Researcher: The target is a DUF1439 domain-containing protein from Comamonadaceae.

Target sequence: MNGTRRQWWRLAAAGGLLLAGCAALPPGPRTVDIPEARLARMLATRFPLDHRVMALLDVSLTQPRLRLLPQDNRIQTELRYALGMLGAGTRRVEGEMVLSYGLRYEPSDRSVRLKDVRVERFDVPGAPERADRMSRLGSAVTEALVRDAVIHHFKPEELQAGQGWVYEPGEPEIVPGGLRVTLTPVRP

Starting minibinder sequence: MSKRELELLALEIGIGMLLFFGEGKSKDEARKIIKDKLDDYIDENDIEDAEEVYEMFDEVHDDIN

Folding the sequences together gives this model.
């Protein structure tokens, strides 16, 4: 088990999935609101993210700070990054960055994933020309690494609506104050 | 290698060059170190399209200078 990477779905299990309905009637749709503070805690359990890129580099992302953009249906996340060569003795480049992204639900594996990821800012210290080049490359590699990242998996039991019905989550919506998910009852 | 994998590798090479330049390594020093790491990666993963990788390496090296 478990470490911090598994704590995300525990919050979903504690949410408003406890629905009871009349056995003769299908349950109605539900709306689940996840407050910004809870979403921020869910996000924080994903960090630190430490990844080998592919052959040469590693990347570390830490200290997420989230900002909701309901007007755009997006989330901004400010992070600290560190980029370095694999192996000892290489000095790392560190700084701050800002991601923005939407969310989507993937029914095939019951996951919530990032959608349309963009790097809005990638701060690199140093001489302007070299810093600009590093910023462009760092932005591109980061977008490639996180393009369709999974932030949550629902277990089948978390989506039970009773009496043979299950809830299917809709696309998550970013609203003032948090995240809104509509659960639609369906027969398996 | 897929196009996505080649793109990631190109980005890694460029970032690697810039990291070594920031440490004060010469162009030739950075090139040698990164090429040695690519040689290892190619051997460890039995990459069949190795010439394509080295051509891309030379292109990125020339672009970064």
């Amino acid at each position: 088990m478990n470490g911090t990477r598994r704590q995300w779905w525990r919050l979903a299990a504690a949410g408003g999935l406890l629905l009871a309905g009349c056995a003769a009637l299908p349950p109605g749709p539900r709306t689940v609101d996840i407050p910004e503070a809870r979403l921020a805690r869910m996000l924080a359990t994903r960090f630190p993210l430490d990844h080998r890129v592919m052959a040469l580099l590693d990347v570390s992302l830490t200290q997420p700070r989230l900002r909701l953009l309901p007007q755009d249906n997006r989330i901004q996340t400010e992070l600290r990054y560190a980029l370095g060569m694999l192996g000892a003795g290489t000095r790392r480049v560190e700084g701050e960055m800002v991601l923005s992204y939407g969310l989507r639900y993937e029914p095939s594996d019951r996951s919530v994933r990032l959608k349309d990821v963009r790097v809005e800012r990638f701060d690199v210290p140093g001489a302007p020309e070299r810093a600009d080049r590093m910023s462009r490359l760092g932005s591109a590699v980061t977008e490639a690494l996180v393009r369709d990242a999974v932030i949550h998996h629902f277990k089948p039991e978390e989506l039970q609506a009773g009496q043979g019905w299950v809830y299917e989550p809709g696309e998550p919506e970013i609203v003032p104050g948090g995240l809104r998910v509509t659960l639609t009852p369906v027969r398996p | 290698m897929s196009k996505r994998e080649l793109e990631l590798l190109a980005l890694e090479i460029g970032i690697g060059m810039l990291l070594f330049f920031g440490e004060g390594k010469s162009k030739d020093e950075a090139r040698k170190i990164i090429k040695d790491k690519l040689d290892d990666y190619i051997d460890e993963n039995d990459i069949e399209d190795a010439e394509e990788v080295y051509e891309m390496f030379d292109e990125v090296h020339d672009d970064i200078n």

Modeller: All structures and binding effects here are computed predictions, not measurements.

Researcher: What happens with alanine in place of Ile64, in the binder's tail loop?

Modeller: The predicted effect is strongly negative, so the starting design remains the current lead. Ile64 hydrogen-bonds through its backbone to target Arg133, whereas the mutant cannot be placed reliably. Alanine has the same backbone, so that bond doesn't explain the loss.

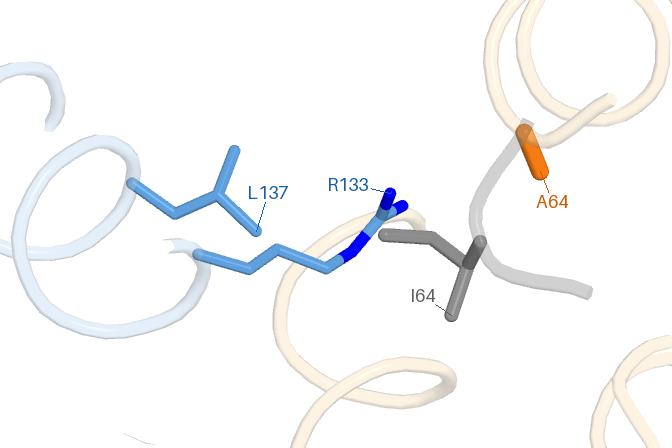
Alanine in place of Ile64 near target Arg133 and Leu137, with the old side chain gray, the new one orange and target residues blue. Dashes in these pictures mark polar contacts in a single prediction; some don't hold up in repeat predictions, and the text doesn't count them.

Researcher: What about arginine, phenylalanine, lysine and tryptophan in place of Glu5, Leu9, Glu12 and Ile15, along the first helix?

Modeller: Together they have a large negative predicted effect, with no dependable binding position. Glu12 hydrogen-bonds to the target backbone from Met54 to Leu57, and Ile15 nestles among target Leu57, Met134, Leu137 and Val141. Charge reversal or crowding could be responsible, but neither is isolated.

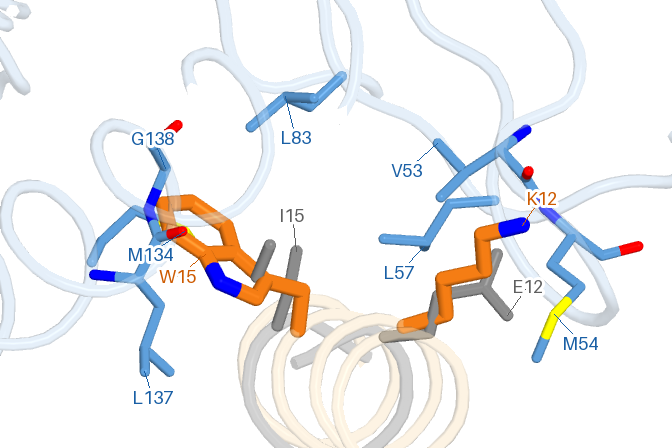
Lysine and tryptophan in place of Glu12 and Ile15, overlaid on the earlier pose beside target Met54, Leu57 and Met134.

Researcher: And asparagine, isoleucine, lysine and phenylalanine in place of Arg4, Leu11, Glu12 and Leu19, on that same helix?

Modeller: Again the prediction is strongly negative. Removing Arg4 might ease repulsion from target Arg147, but the mutant also alters Glu12 and two leucines that meet largely nonpolar surfaces. No trustworthy complex emerges to show which matters.

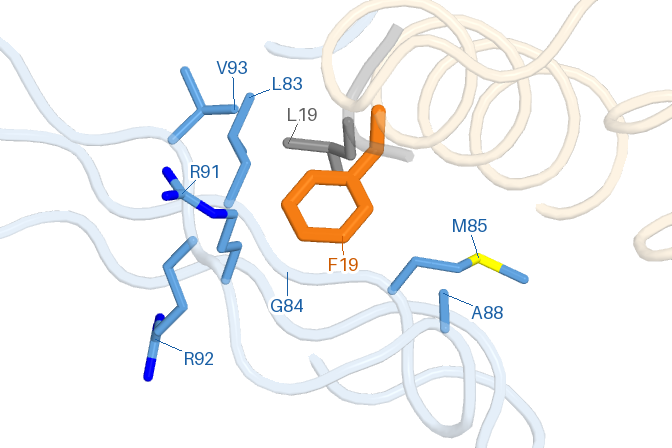
Phenylalanine in place of Leu19, with target Gly84, Met85 and Val93.

Researcher: How about isoleucine in place of Glu12, with phenylalanine in place of Leu38 in the second helix?

Modeller: This pair's predicted effect is sharply negative, and the binder's placement becomes uncertain. Both original residues touch target Leu56. Isoleucine cannot make glutamate's side-chain hydrogen bonds, and phenylalanine needs more room than leucine, but the cause remains unresolved.

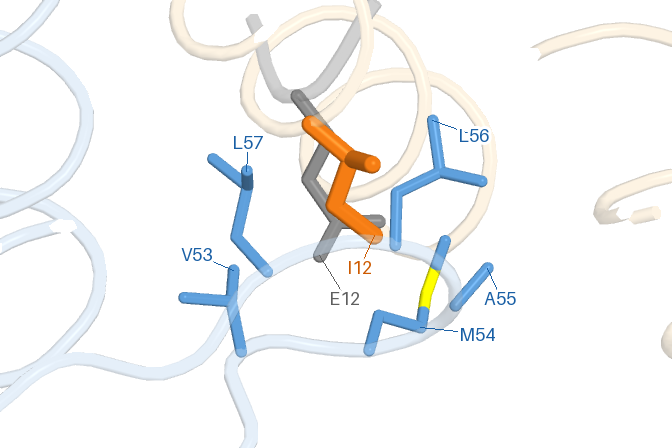
Isoleucine in place of Glu12, overlaid on the earlier pose beside target Val53 through Leu57.

Researcher: What does asparagine in place of Gly22 do in the first helix?

Modeller: Its predicted effect is positive, making this mutant the current lead. Glycine has no consistent partner, while asparagine brushes target Val93, Arg130 and Met134. Binder Leu9 and Phe21 gain contacts with target Leu56 and Arg130, respectively, so the benefit may come from a better-seated helix.

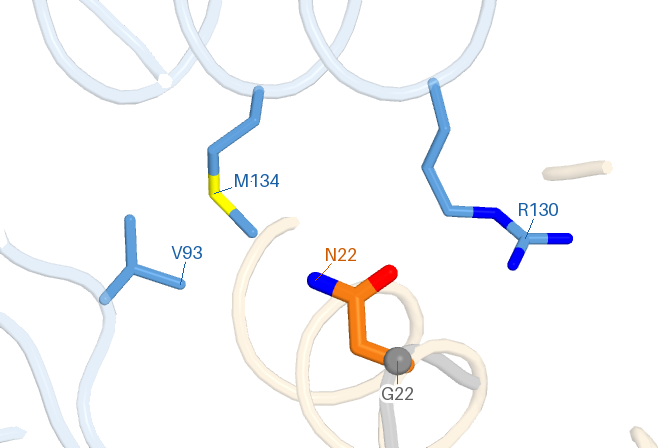
Asparagine in place of Gly22, with target Val93, Arg130 and Met134.

Researcher: On that lead, what about glycine, phenylalanine, isoleucine and leucine in place of Leu9, Leu18, Phe21 and Lys37?

Modeller: The predicted effect is heavily negative, leaving no credible arrangement. In the current lead, Leu9 rests on target Met54 and Leu56, Leu18 and Phe21 meet target Arg130, and Lys37 bonds to the backbone of target Leu86. Glycine could remove packing and loosen the helix, though any of these substitutions may contribute.

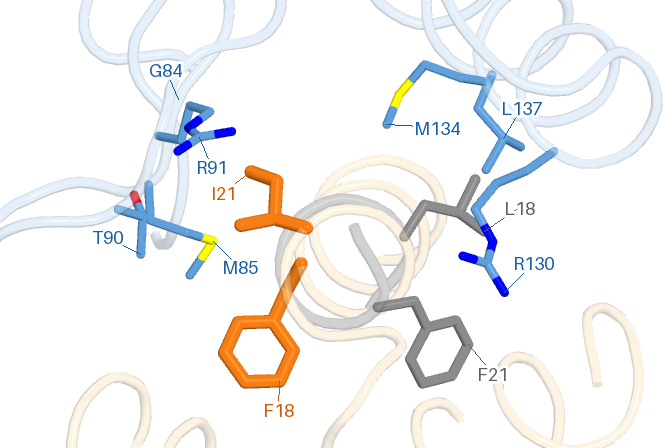
Phenylalanine and isoleucine in place of Leu18 and Phe21, overlaid on the earlier pose near target Met85, Arg130 and Met134.

Researcher: And just arginine in place of Lys37, in the second helix?

Modeller: Predicted binding is essentially unchanged, so the current lead stays. Lysine lies against target Leu56 and Met85 and bonds to Leu86, while arginine only grazes Leu56 and Leu86. Binder Met1, Glu5 and Leu9 also leave target Met54, suggesting these contacts are dispensable.

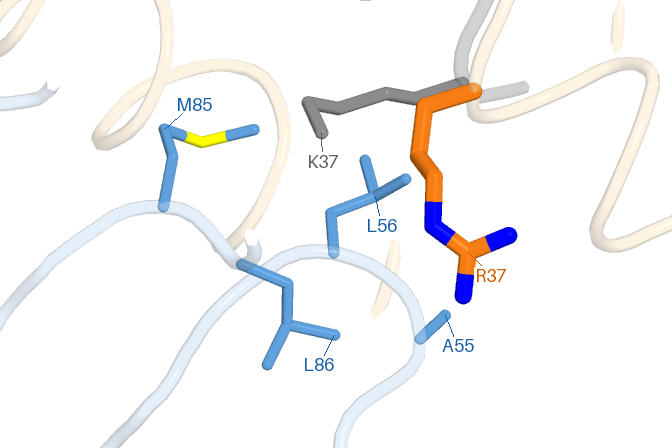
Arginine in place of Lys37, with target Leu56, Met85 and Leu86.

Researcher: What about tryptophan in place of Leu18 and lysine in place of the terminal Asn65?

Modeller: A large negative effect is predicted, with no reliable complex. Leu18 fits against target Arg130, Arg133 and Met134, and Asn65 hydrogen-bonds to that same Arg133. Tryptophan may be too bulky, or lysine may repel the arginine.

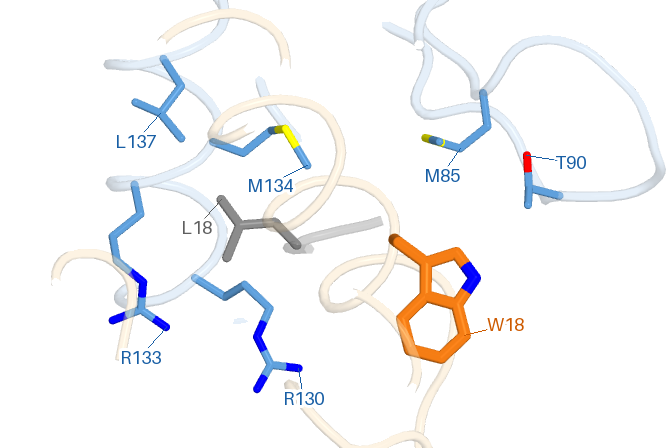
Tryptophan in place of Leu18, overlaid on the earlier pose beside target Arg130, Arg133 and Met134.

Researcher: How do valine, methionine, methionine and aspartate in place of Glu12, Gly16, Phe21 and Glu23 fare?

Modeller: These first-helix substitutions have a positive predicted effect, and all enter the current lead. Val12 gives up glutamate's hydrogen bonds but keeps touching target Val53, Leu56 and Leu57. Met16 lies against target Leu56 and Met85, where glycine hardly reached the surface. Met21 still meets target Arg130, and Asp23 retains target Thr90 but loses a bond to the Arg91 backbone. Added nonpolar packing plausibly outweighs the lost bonds, though no single substitution can be credited.

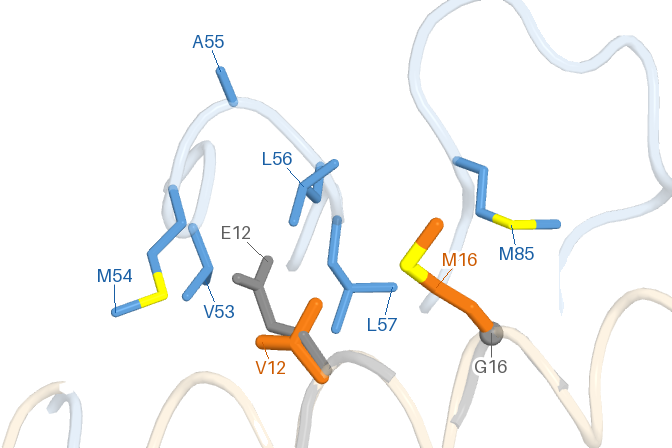
Valine and methionine in place of Glu12 and Gly16, with target Val53, Leu56, Leu57 and Met85.

Researcher: What about leucine in place of Ile15, midway along that helix?

Modeller: That comes out negative in the prediction. Leucine keeps target Leu137 and Val141 and adds Gly138, but loses Leu57 and Met134. Isoleucine's branching seems better suited to bridging the target's strand and helix.

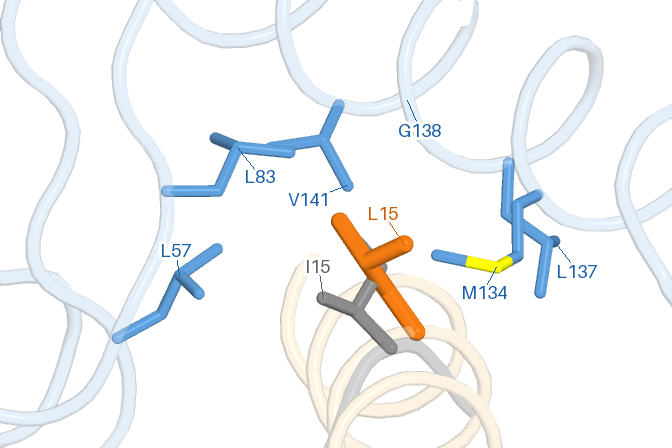
Leucine in place of Ile15, with target Leu57, Met134, Leu137, Gly138 and Val141.

Researcher: And methionine, aspartate, tyrosine and glycine in place of Leu8, Lys37, Asp63 and Ile64?

Modeller: The combined predicted effect is negative. On the first helix, Met8 extends beyond target Val53 and Met54 to Val141, Ala144 and Leu145, while Asp37 only skims target Leu56. However, binder positions 63 and 64 both release target Arg133, which may cost more than methionine gains.

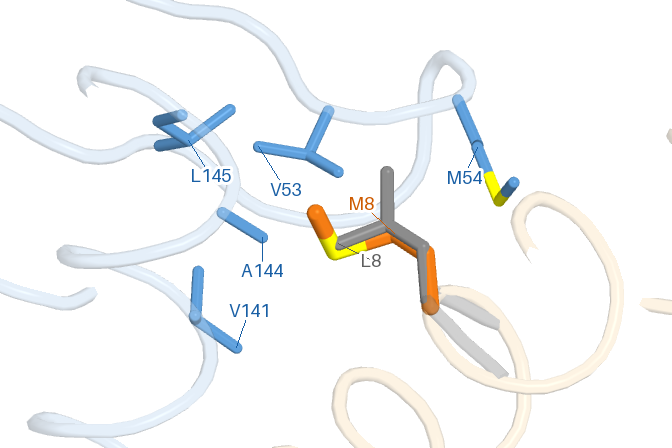
Methionine in place of Leu8, with target Val53, Met54, Val141, Ala144 and Leu145.

Researcher: What follows from threonine, leucine, glutamate and methionine in place of Leu11, Met16, Lys37 and Ile64?

Modeller: The predicted effect is about neutral, and none is kept. Thr11 trades target Ala140 and Val141 for Leu137, and Glu37 settles against target Met85. Leu16 and Met64 preserve their predecessors' contacts, suggesting that other sizeable nonpolar residues can serve there.

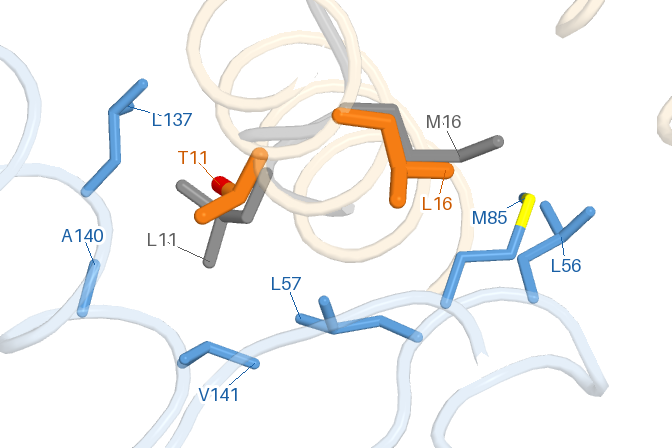
Threonine and leucine in place of Leu11 and Met16, with target Leu56, Met85, Leu137 and Ala140.

Researcher: How about aspartate, glutamine, tryptophan and tryptophan in place of Leu18, Phe20, Asn22 and Ile64?

Modeller: Little net change is predicted, so the current lead stands. Asp18 forms salt bridges with target Arg130 and Arg133, and Trp22 reaches target Val93 and Ala127. Meanwhile, Gln20 loses target Ala88 and Thr90, and Trp64 shifts from target Arg133 to Arg130. Gains and losses may cancel.

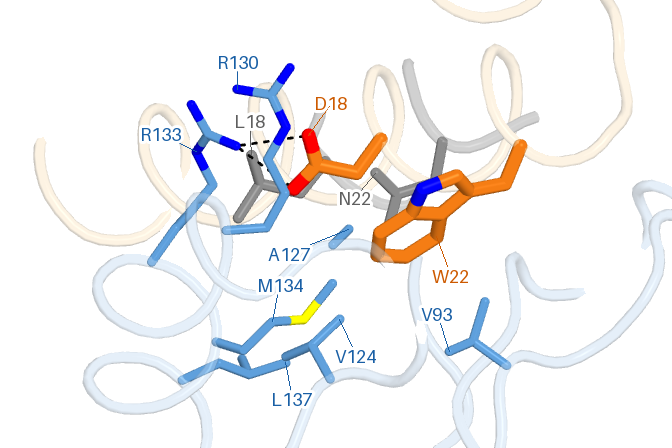
Aspartate and tryptophan in place of Leu18 and Asn22, with target Val93, Ala127, Arg130 and Arg133.

Researcher: And glutamine in place of Leu11 with valine in place of Ile13, both in the first helix?

Modeller: The prediction is positive, and this mutant becomes the current lead. Position 11 keeps target Ala140 and exchanges Val141 for Leu137, while binder Leu8 picks up that Val141. Position 13 has no lasting contact either way. Glutamine may suit a partly exposed edge, but the substitutions aren't separated.

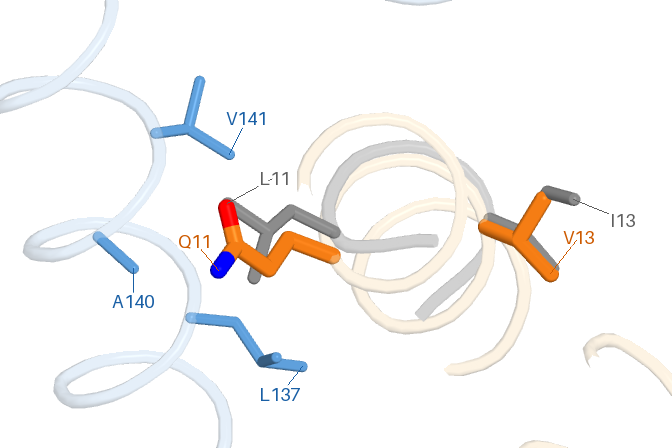
Glutamine and valine in place of Leu11 and Ile13, with target Leu137, Ala140 and Val141.

Researcher: What about histidine in place of Lys27, in the second helix?

Modeller: Its predicted effect is negative, so lysine stays. Neither residue steadily touches the target. Binder Ile64 loses its contact with target Arg133, but no direct contact explains that distant change.

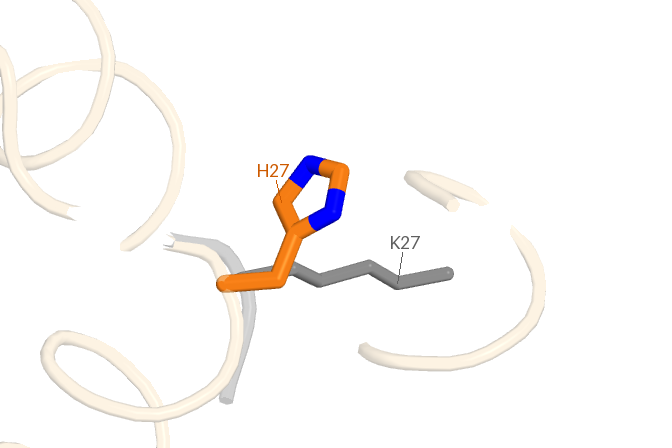
Histidine in place of Lys27, with no target residue close enough to be drawn.

Researcher: Which design is best overall?

Modeller: The current lead, carrying Gln11, Val12, Val13, Met16, Met21, Asn22 and Asp23, has a confidently modelled interface and is predicted to bind far better than the start.

Final sequence: MSKRELELLAQVVGIMMLLFMNDGKSKDEARKIIKDKLDDYIDENDIEDAEEVYEMFDEVHDDIN

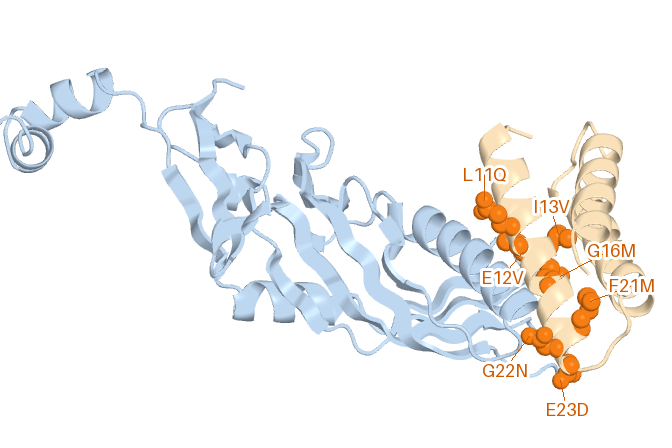
The whole final complex, with the target pale blue, the binder pale orange and side chains that differ from the start as orange spheres.

Researcher: What does this target want from a binder?

Modeller: The predictions favor a largely nonpolar helix face spanning the target's strands and helix. Binder Leu8, Val12 and Met16 cover the target's stretch from Val53 to Leu57, with leucine apparently tolerated at 16. Ile15 bridges target Leu57 and Met134, while Leu19 and Phe20 cover the area around target Met85.

Polar residues fit at binder positions 11, 22 and 23, with asparagine favored over glycine at 22. Position 18 faces the target's arginines and accommodates leucine or, in one combination, aspartate. The tail appears to do best with a sizeable side chain at 64, near those same arginines.

The predictions argue against leucine at 15, histidine at 27 and alanine at 64. Lysine or isoleucine at 12, aromatics at 15, 18 or 19, and glycine at 9 or 64 also warrant caution, although they appear only alongside other substitutions.